# Tuning a minibinder against a Bacteroidota endonuclease

The target, an endonuclease from Bacteroidota: MFTVYVLYSIHFDKIYIGYSSDLADRFKSHNELATKGWTIKFRPWSILHTEDFVSKSEAMKRELQLKSAAGRRFIRELVTKNQLRDNSSA

The starting minibinder: EEEAIRILERLMDEADTLFQLVESLVRALREGASGEIVQQLFDVIRETIKIMEGLLREFEDYVRKHTQ

Predicted complex (target, then binder):
């Protein structure tokens, strides 16, 4: 089981796309534990979107599709929907 | 004005994506990923670079219009 995930950093308006066989562990690494890498510069992160796949190959293909121009547009629409639902105040 | 800044912000977004794509390519090569997956990675990288070239052209055109 592999999860393709999309992280969003609201303070920096950054998007990170990856996949993992253990999302909880990988998310904690990005958001708390790792000491190197691009994502540590833009903490904190939240999970914006996830998709589950049986195979690593399928997850890798979806990750690449999400990193394409069309995929990034889809993600930006999700960001917009999320911001509208939050409407300020907690 | 704000149009120039928007073009540069889009360019920064594309650069962030390109960095992540190259990391993915390095990882795929180290793990022995299939030629099909590596080719897909290369195709998306090339599209990202193409978008960046277009954004640079838009920025140059903006500067040209506002300096002479």
């Amino acid at each position: 089981m592999f999860t393709v995930y999309v992280l969003y950093s609201i303070h920096f308006d950054k998007i990170y796309i990856g996949y993992s066989s253990d999302l909880a562990d990988r998310f904690k690494s990005h958001n708390e534990l790792a000491t190197k890498g691009w994502t540590i510069k833009f903490r904190p992160w939240s999970i914006l979107h996830t998709e589950d796949f049986v195979s690593k190959s399928e997850a890798m293909k979806r990750e690449l599709q999400l990193k394409s121009a069309a995929g990034r547009r889809f993600i930006r629409e999700l960001v917009t929907k999320n911001q509208l639902r939050d409407n300020s105040s907690a | 004005e704000e149009e120039a800044i928007r073009i540069l912000e889009r360019l920064m977004d594309e650069a962030d994506t390109l960095f992540q794509l190259v990391e993915s390519l390095v990882r795929a090569l180290r793990e022995g990923a299939s030629g099909e997956i590596v080719q897909q990675l290369f195709d998306v990288i090339r599209e990202t670079i193409k978008i960046m070239e277009g954004l640079l052209r838009e920025f140059e055109d903006y500067v040209r219009k506002h300096t002479q």

Every structure and binding outcome here is a computed prediction, with no laboratory measurement behind it.

## 1. Aspartate 16 to threonine

Problem: Each variant is compared with the baseline, the best design so far, initially the starting sequence. On binder helix 1, Asp16 forms a salt bridge with target Lys14 and rests against target Trp38. Aspartate 16 to threonine: keep or toss?

Solution: Toss; predicted binding worsens. The variant has no reliable bound arrangement to inspect, but a neutral threonine cannot form the salt bridge, which is a likely cost.

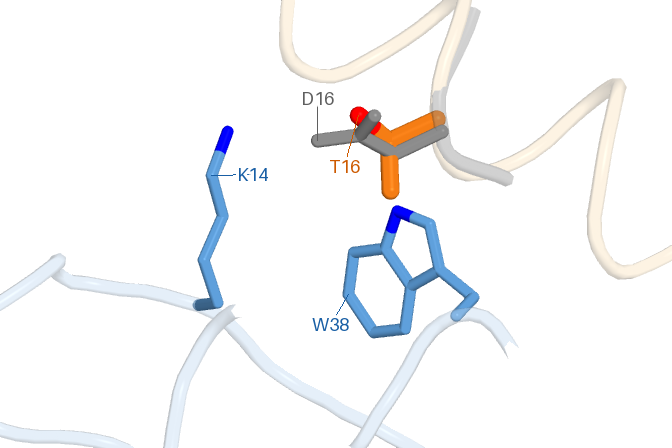
Aspartate 16 to threonine, with the old side chain in gray, the new one in orange, and target Lys14 and Trp38 in blue. Throughout, dashed lines are the polar contacts of just the one model drawn; the description keeps to bonds found in a majority of the models.

## 2. Glutamine 40 to leucine

Problem: Gln40, on binder helix 2, only grazes target Lys61 and Leu64. Say we change glutamine 40 to leucine. Gain, loss, or no real change in binding?

Solution: A predicted gain, and Leu40 joins the baseline. It nestles against both target residues, probably because a nonpolar side chain suits Leu64 and the hydrocarbon stem of Lys61.

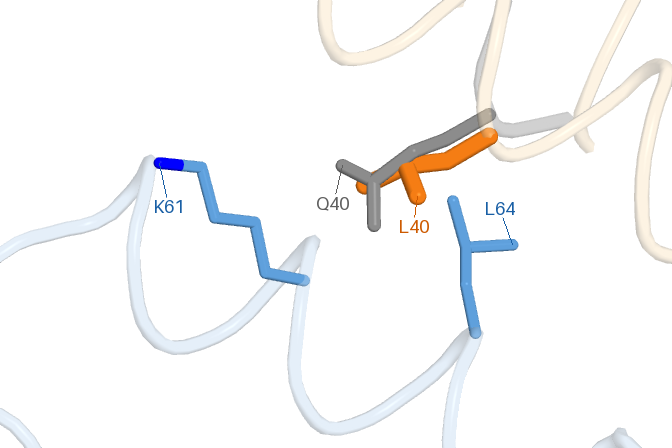
Glutamine 40 to leucine, beside target Lys61 and Leu64.

## 3. Arginine 10 to glutamate, valine 26 to alanine

Problem: Neither Arg10 nor Val26, on binder helix 1, touches the target consistently. Is pairing arginine 10 to glutamate with valine 26 to alanine an improvement or a regression?

Solution: Neither; predicted binding is about on par, and the baseline stays. The new residues also lack stable target contacts, which may be why so little changes.

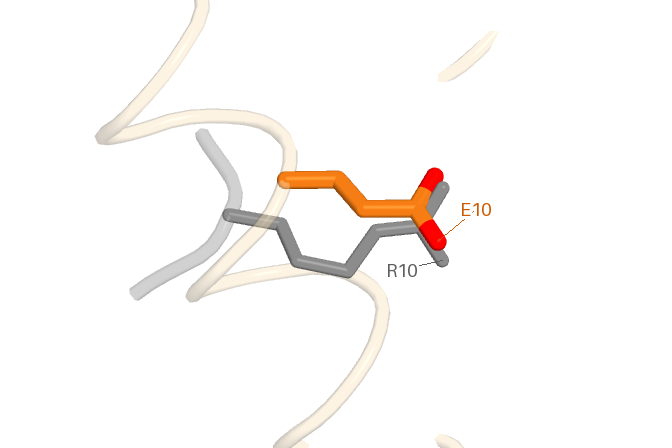
Arginine 10 to glutamate, with no target residue close enough to draw.

## 4. Serine 24 to glutamine

Problem: Ser24, on binder helix 1, hydrogen-bonds to target Lys67. Where does the serine 24 to glutamine variant stand relative to the baseline?

Solution: Behind it in predicted binding. Glutamine still bonds to Lys67, so the contacts alone do not explain the drop. The longer side chain may be harder to accommodate.

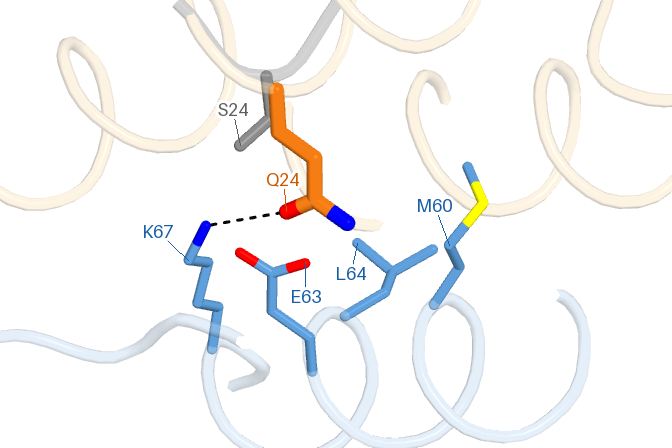
Serine 24 to glutamine, among target Met60, Glu63, Leu64 and Lys67.

## 5. Valine 44 to tyrosine

Problem: Val44, on binder helix 2, lies against target Lys67 and Ser68. Valine 44 to tyrosine: keep or toss?

Solution: Toss; predicted binding worsens sharply. No convincing complex emerges, plausibly because a large aromatic ring cannot fit where the compact valine sits.

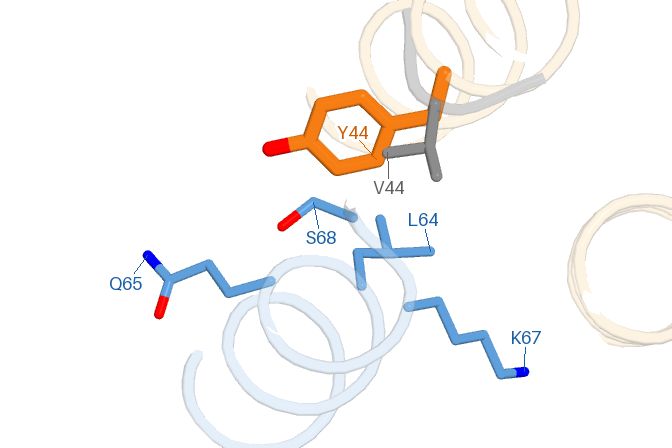
Valine 44 to tyrosine, near target Leu64, Gln65, Lys67 and Ser68.

## 6. Aspartate 16 to phenylalanine, glutamine 20 to methionine

Problem: On binder helix 1, Asp16 pairs with target Lys14 and touches Trp38, while Gln20 leans on target Tyr16. Say we change aspartate 16 to phenylalanine and glutamine 20 to methionine. Gain, loss, or no real change?

Solution: A predicted loss. Phe16 keeps the Trp38 contact but gives up the salt bridge. Met20 touches target Tyr16 and Lys67, its backbone bonding to the latter, and binder Glu23 gains a hydrogen bond to Tyr16. The missing charge pair may outweigh these additions, though either replacement could be responsible.

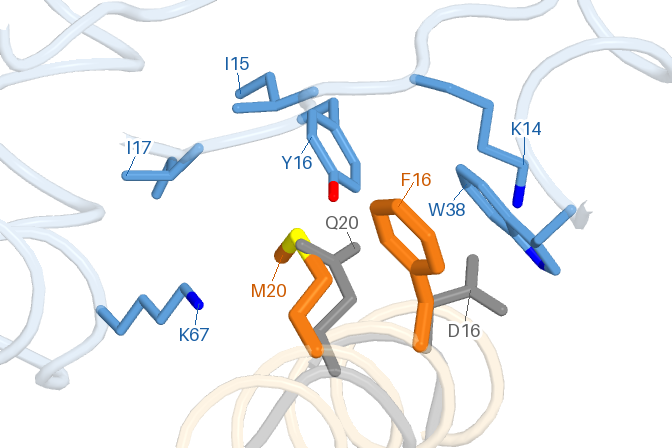
Aspartate 16 to phenylalanine and glutamine 20 to methionine, with target residues including Lys14, Tyr16, Trp38 and Lys67.

## 7. Arginine 10 to alanine

Problem: Arg10, on binder helix 1, has no lasting contact with the target. Is arginine 10 to alanine an improvement or a regression?

Solution: A predicted improvement, so Ala10 is carried forward. It has no lasting target contact either, leaving the result unexplained by the interface. Alanine's strong preference for helices may contribute.

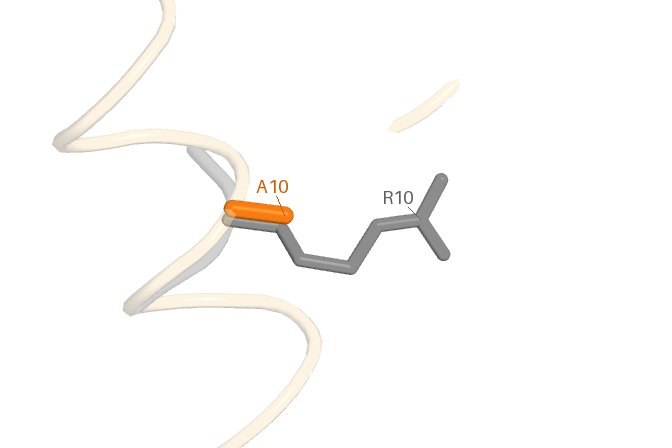
Arginine 10 to alanine, with no target residue near enough to show.

## 8. Leucine 21 to phenylalanine, glutamate 47 to leucine

Problem: Leu21, on binder helix 1, presses against target Lys67. Glu47, on helix 2, touches target Ala69 and hydrogen-bonds to its backbone. Where does leucine 21 to phenylalanine plus glutamate 47 to leucine stand?

Solution: Far behind the baseline in predicted binding, with no dependable placement on the target. Leucine's side chain cannot make the hydrogen bond, and phenylalanine may crowd Lys67, but this variant cannot separate the two effects.

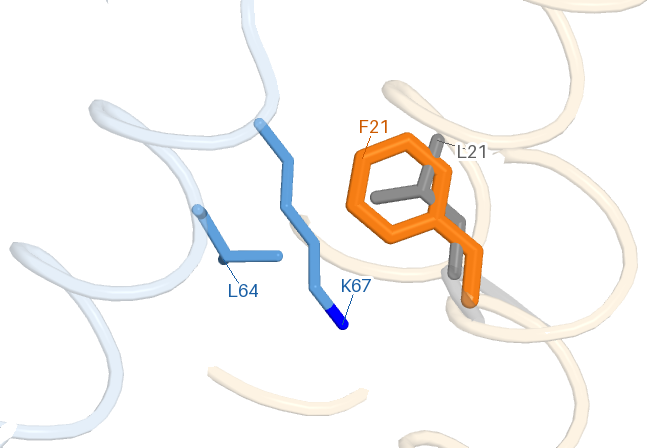
Leucine 21 to phenylalanine, beside target Leu64 and Lys67.

## 9. Arginine 27 to glutamate, valine 44 to isoleucine

Problem: Arg27, on binder helix 1, rests on target Tyr19, and Val44, on helix 2, meets target Ser68. Arginine 27 to glutamate with valine 44 to isoleucine: keep or toss?

Solution: Toss; computed binding worsens. Glu27 has no regular target partner, Ile44 touches target Leu64 instead of Ser68, and binder Thr17 gains a hydrogen bond to target Arg72. Losing the Tyr19 contact, adding bulk at position 44, or both could explain the decline.

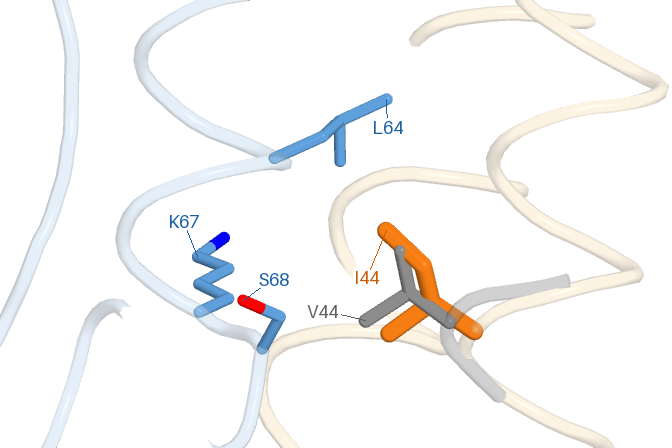
Valine 44 to isoleucine, near target Leu64, Lys67 and Ser68.

## 10. Glutamate 31 to arginine

Problem: Glu31, on binder helix 1, hydrogen-bonds to target Tyr19 and forms a salt bridge with target Lys56. Say we change glutamate 31 to arginine. Gain, loss, or no real change?

Solution: A large predicted loss. Arg31 puts a positive charge beside Lys56, probably turning attraction into repulsion. Binder Val44 picks up target Lys67, but binder Arg27 leaves Tyr19 and the backbone of binder Gln20 loses its bond to Lys67.

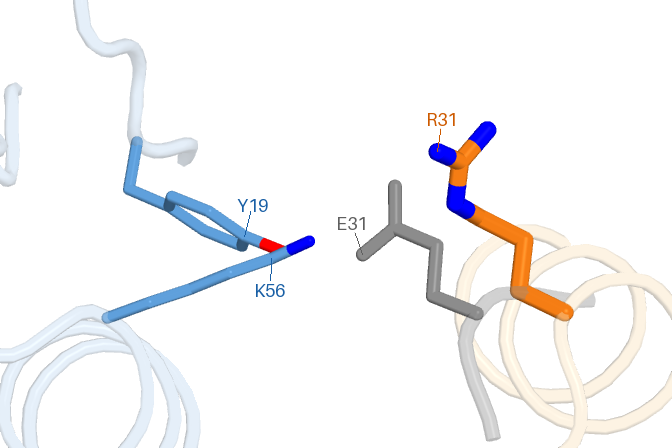
Glutamate 31 to arginine, beside target Tyr19 and Lys56.

## 11. Aspartate 16 to glutamate, arginine 27 to glutamate

Problem: On binder helix 1, Asp16 engages target Lys14 and Trp38, and Arg27 touches target Tyr19. Is combining aspartate 16 to glutamate with arginine 27 to glutamate an improvement or a regression?

Solution: A severe predicted regression. Glu16 touches and hydrogen-bonds to Trp38, while binder Asp13 takes over the Lys14 salt bridge, and Glu27 makes no stable contact. Binder Val44 and Glu47 gain some packing, but Thr17, Phe19 and Gln20 lose their respective links to target Arg72, Trp38 and Ile15. The pair seems to unsettle helix 1, although neither replacement can be blamed alone.

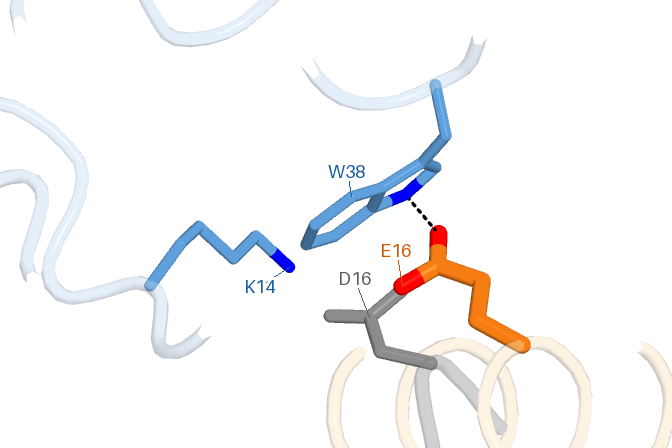
Aspartate 16 to glutamate, beside target Lys14 and Trp38.

## 12. Isoleucine 37 to glutamine

Problem: Ile37, on binder helix 2, sits against target Met60 and Lys61. Where does the isoleucine 37 to glutamine variant stand relative to the baseline?

Solution: Far behind, by prediction, and its position on the target is uncertain. A polar amide is probably a poor substitute for a branched hydrocarbon against methionine and the stem of lysine.

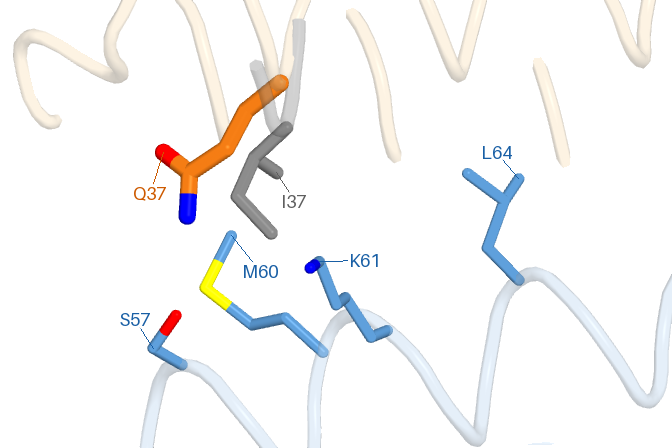
Isoleucine 37 to glutamine, among target Ser57, Met60, Lys61 and Leu64.

## 13. Glutamate 47 to tryptophan

Problem: Glu47, on binder helix 2, lies against target Ala69 and hydrogen-bonds to its backbone. Glutamate 47 to tryptophan: keep or toss?

Solution: Toss; binding is expected to weaken. Trp47 finds no consistent partner, and binder Leu40 and Val44 lose touch with target Lys61 and Ser68, respectively. Binder Thr17 gains a bond to target Arg72, apparently too little to offset a looser hold by helix 2.

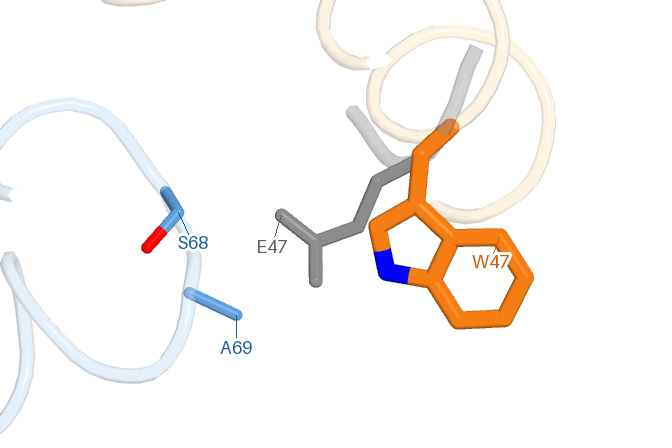
Glutamate 47 to tryptophan, near target Ser68 and Ala69.

## 14. Serine 24 to histidine

Problem: Ser24, on binder helix 1, makes a hydrogen bond with target Lys67. Say we change serine 24 to histidine. Gain, loss, or no real change?

Solution: A large loss in modelled binding. His24 keeps that bond and adds packing against target Glu63 and Leu64, but binder Gln20 loses its backbone bond to Lys67 and binder Arg27 parts from target Tyr19. As with glutamine here, extra bulk may disturb the fit even when the local bond survives.

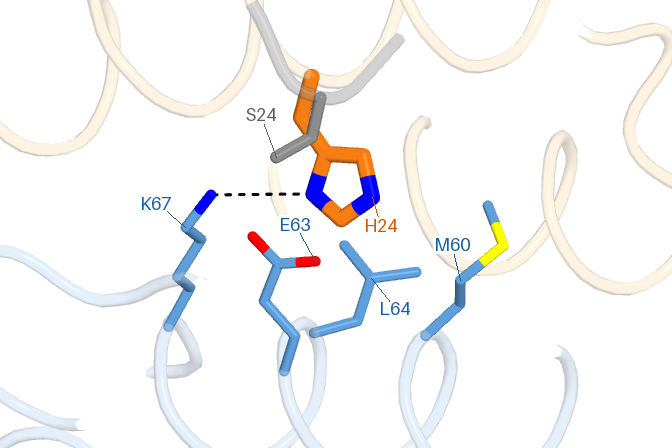
Serine 24 to histidine, among target Met60, Glu63, Leu64 and Lys67.

## 15. Glutamate 14 to histidine

Problem: Glu14, on binder helix 1, forms a salt bridge with target Arg72. Is glutamate 14 to histidine an improvement or a regression?

Solution: A predicted regression. His14 has no persistent target contact. Binder Asp13 and Thr17 form new bonds to Arg72, and Thr17 also reaches target Lys67, while binder Glu31 loses its bond to target Tyr19. The rearrangement seems not to compensate for the original charge pair.

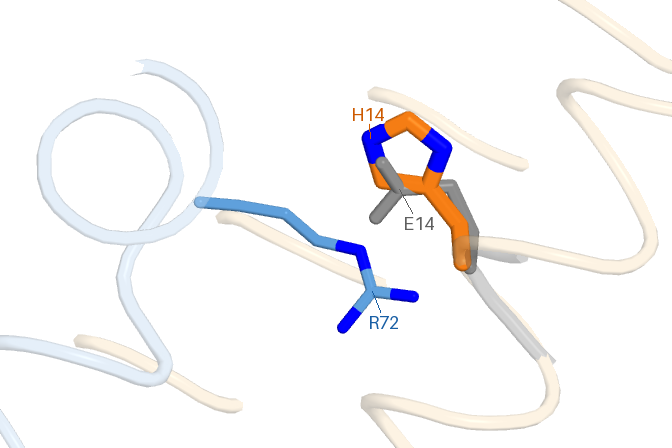
Glutamate 14 to histidine, beside target Arg72.

## 16. Glutamine 20 to phenylalanine

Problem: Gln20, on binder helix 1, hydrogen-bonds to the backbone of target Ile15 and Ile17, rests on Tyr16, and bonds through its own backbone to target Lys67. Where does glutamine 20 to phenylalanine leave the design?

Solution: Far behind the baseline in predicted binding, without a trustworthy bound structure. Glutamine's amide can both donate and accept hydrogen bonds along a strand. A phenyl ring cannot stand in for it, which probably explains the drop.

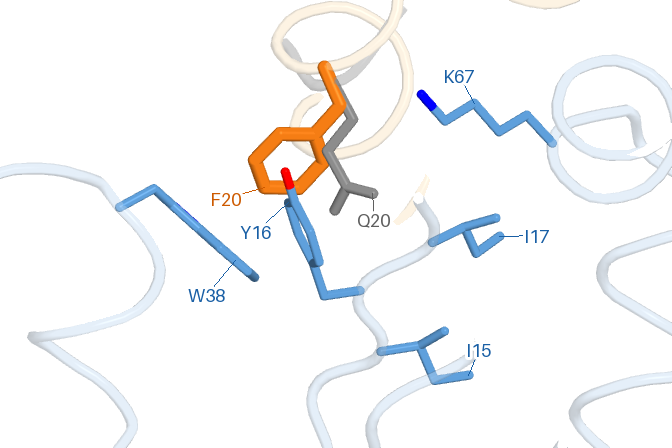
Glutamine 20 to phenylalanine, among target Ile15, Tyr16, Ile17, Trp38 and Lys67.

## 17. Leucine 40 to glutamine

Problem: Leu40, on binder helix 2, fits against target Lys61 and Leu64. Leucine 40 to glutamine: keep or toss?

Solution: Toss; predicted binding worsens. Gln40 merely brushes those residues, although binder Ile37 gains contact with target Ser57. This reversal of variant 2 supports the idea that the patch prefers a nonpolar partner.

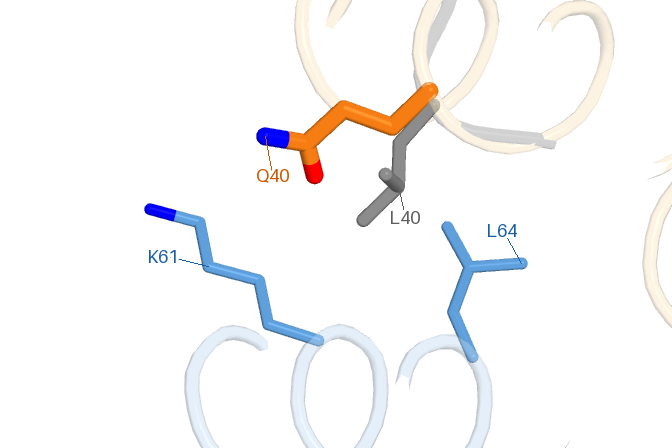
Leucine 40 to glutamine, beside target Lys61 and Leu64.

## 18. Leucine 41 to alanine

Problem: Leu41, on binder helix 2, touches target Leu64. Say we change leucine 41 to alanine. Gain, loss, or no real change?

Solution: A predicted gain, and Ala41 enters the baseline. It still touches Leu64, while binder Ser24 adds a hydrogen bond to target Glu63, and binder Glu31 and Ile37 reach target Met60 and Ser57, respectively. The smaller side chain may let both helices settle closer to the target.

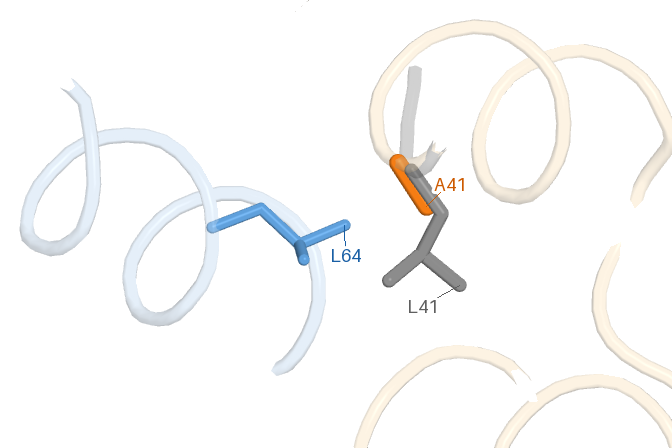
Leucine 41 to alanine, beside target Leu64.

## 19. Glutamate 1 to serine, methionine 12 to glutamate

Problem: Neither Glu1, in the binder's opening loop, nor Met12, on helix 1, holds a stable target contact. Is glutamate 1 to serine with methionine 12 to glutamate an improvement or a regression?

Solution: A large predicted improvement, and both replacements are kept. Ser1 remains without a target partner, Glu12 forms a salt bridge with target Lys14, and binder Thr17 gains packing against target Lys67. The new charge pair is a plausible contributor, but neither replacement is tested alone.

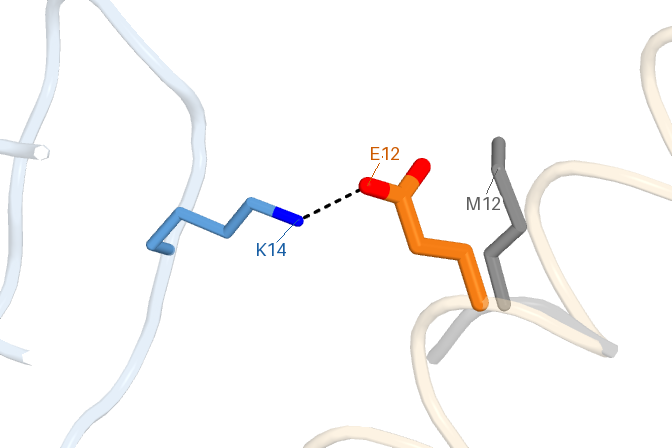
Methionine 12 to glutamate, beside target Lys14.

## What this target wants from a binder

Variant 19 is the best design overall, with predicted binding far better than the start. It carries Ser1, Ala10, Glu12, Leu40 and Ala41.

Its sequence: SEEAIRILEALEDEADTLFQLVESLVRALREGASGEIVQLAFDVIRETIKIMEGLLREFEDYVRKHTQ

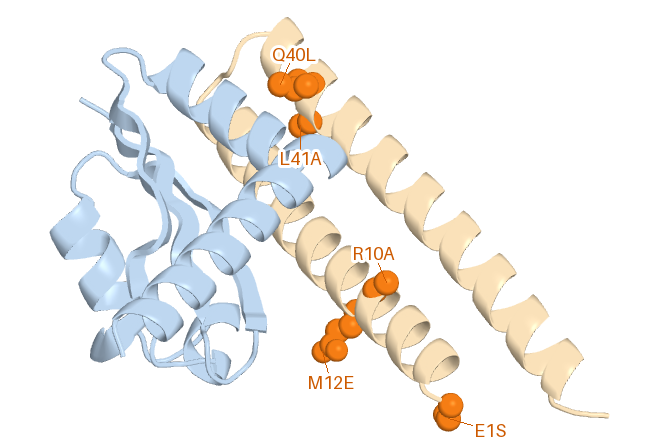
The final complex, with the target in pale blue, the binder in pale orange, and side chains that differ from the start as orange spheres.

On binder helix 1, the predictions favor acidic side chains facing the target's positive charges: Glu12 and Asp16 at Lys14, Asp13 at Arg76, Glu14 at Arg72, and Glu31 at Lys56. They also favor glutamine at binder position 20, to bond with the target's strand backbone, and a small, polar serine at 24. Binder Thr17, Phe19, Leu21 and Arg27 supply the surrounding packing, though none is tested alone.

On helix 2, the predictions favor nonpolar side chains of the right size along the target surface from Ser57 to Ser68: isoleucine at 37, leucine at 40, a small alanine at 41 and a compact valine at 44. Two binder glutamates flank this patch, Glu36 pairing with target Lys61 and Glu47 bonding to the backbone of target Ala69. Outside the interface, alanine is preferred to arginine at binder position 10.

The binder changes to avoid, by these predictions, are removing the acids at 14, 16 or 47, reversing the charge at 31, adding bulk at 24 or 44, putting an aromatic ring at 20, and placing a polar amide at 37 or 40.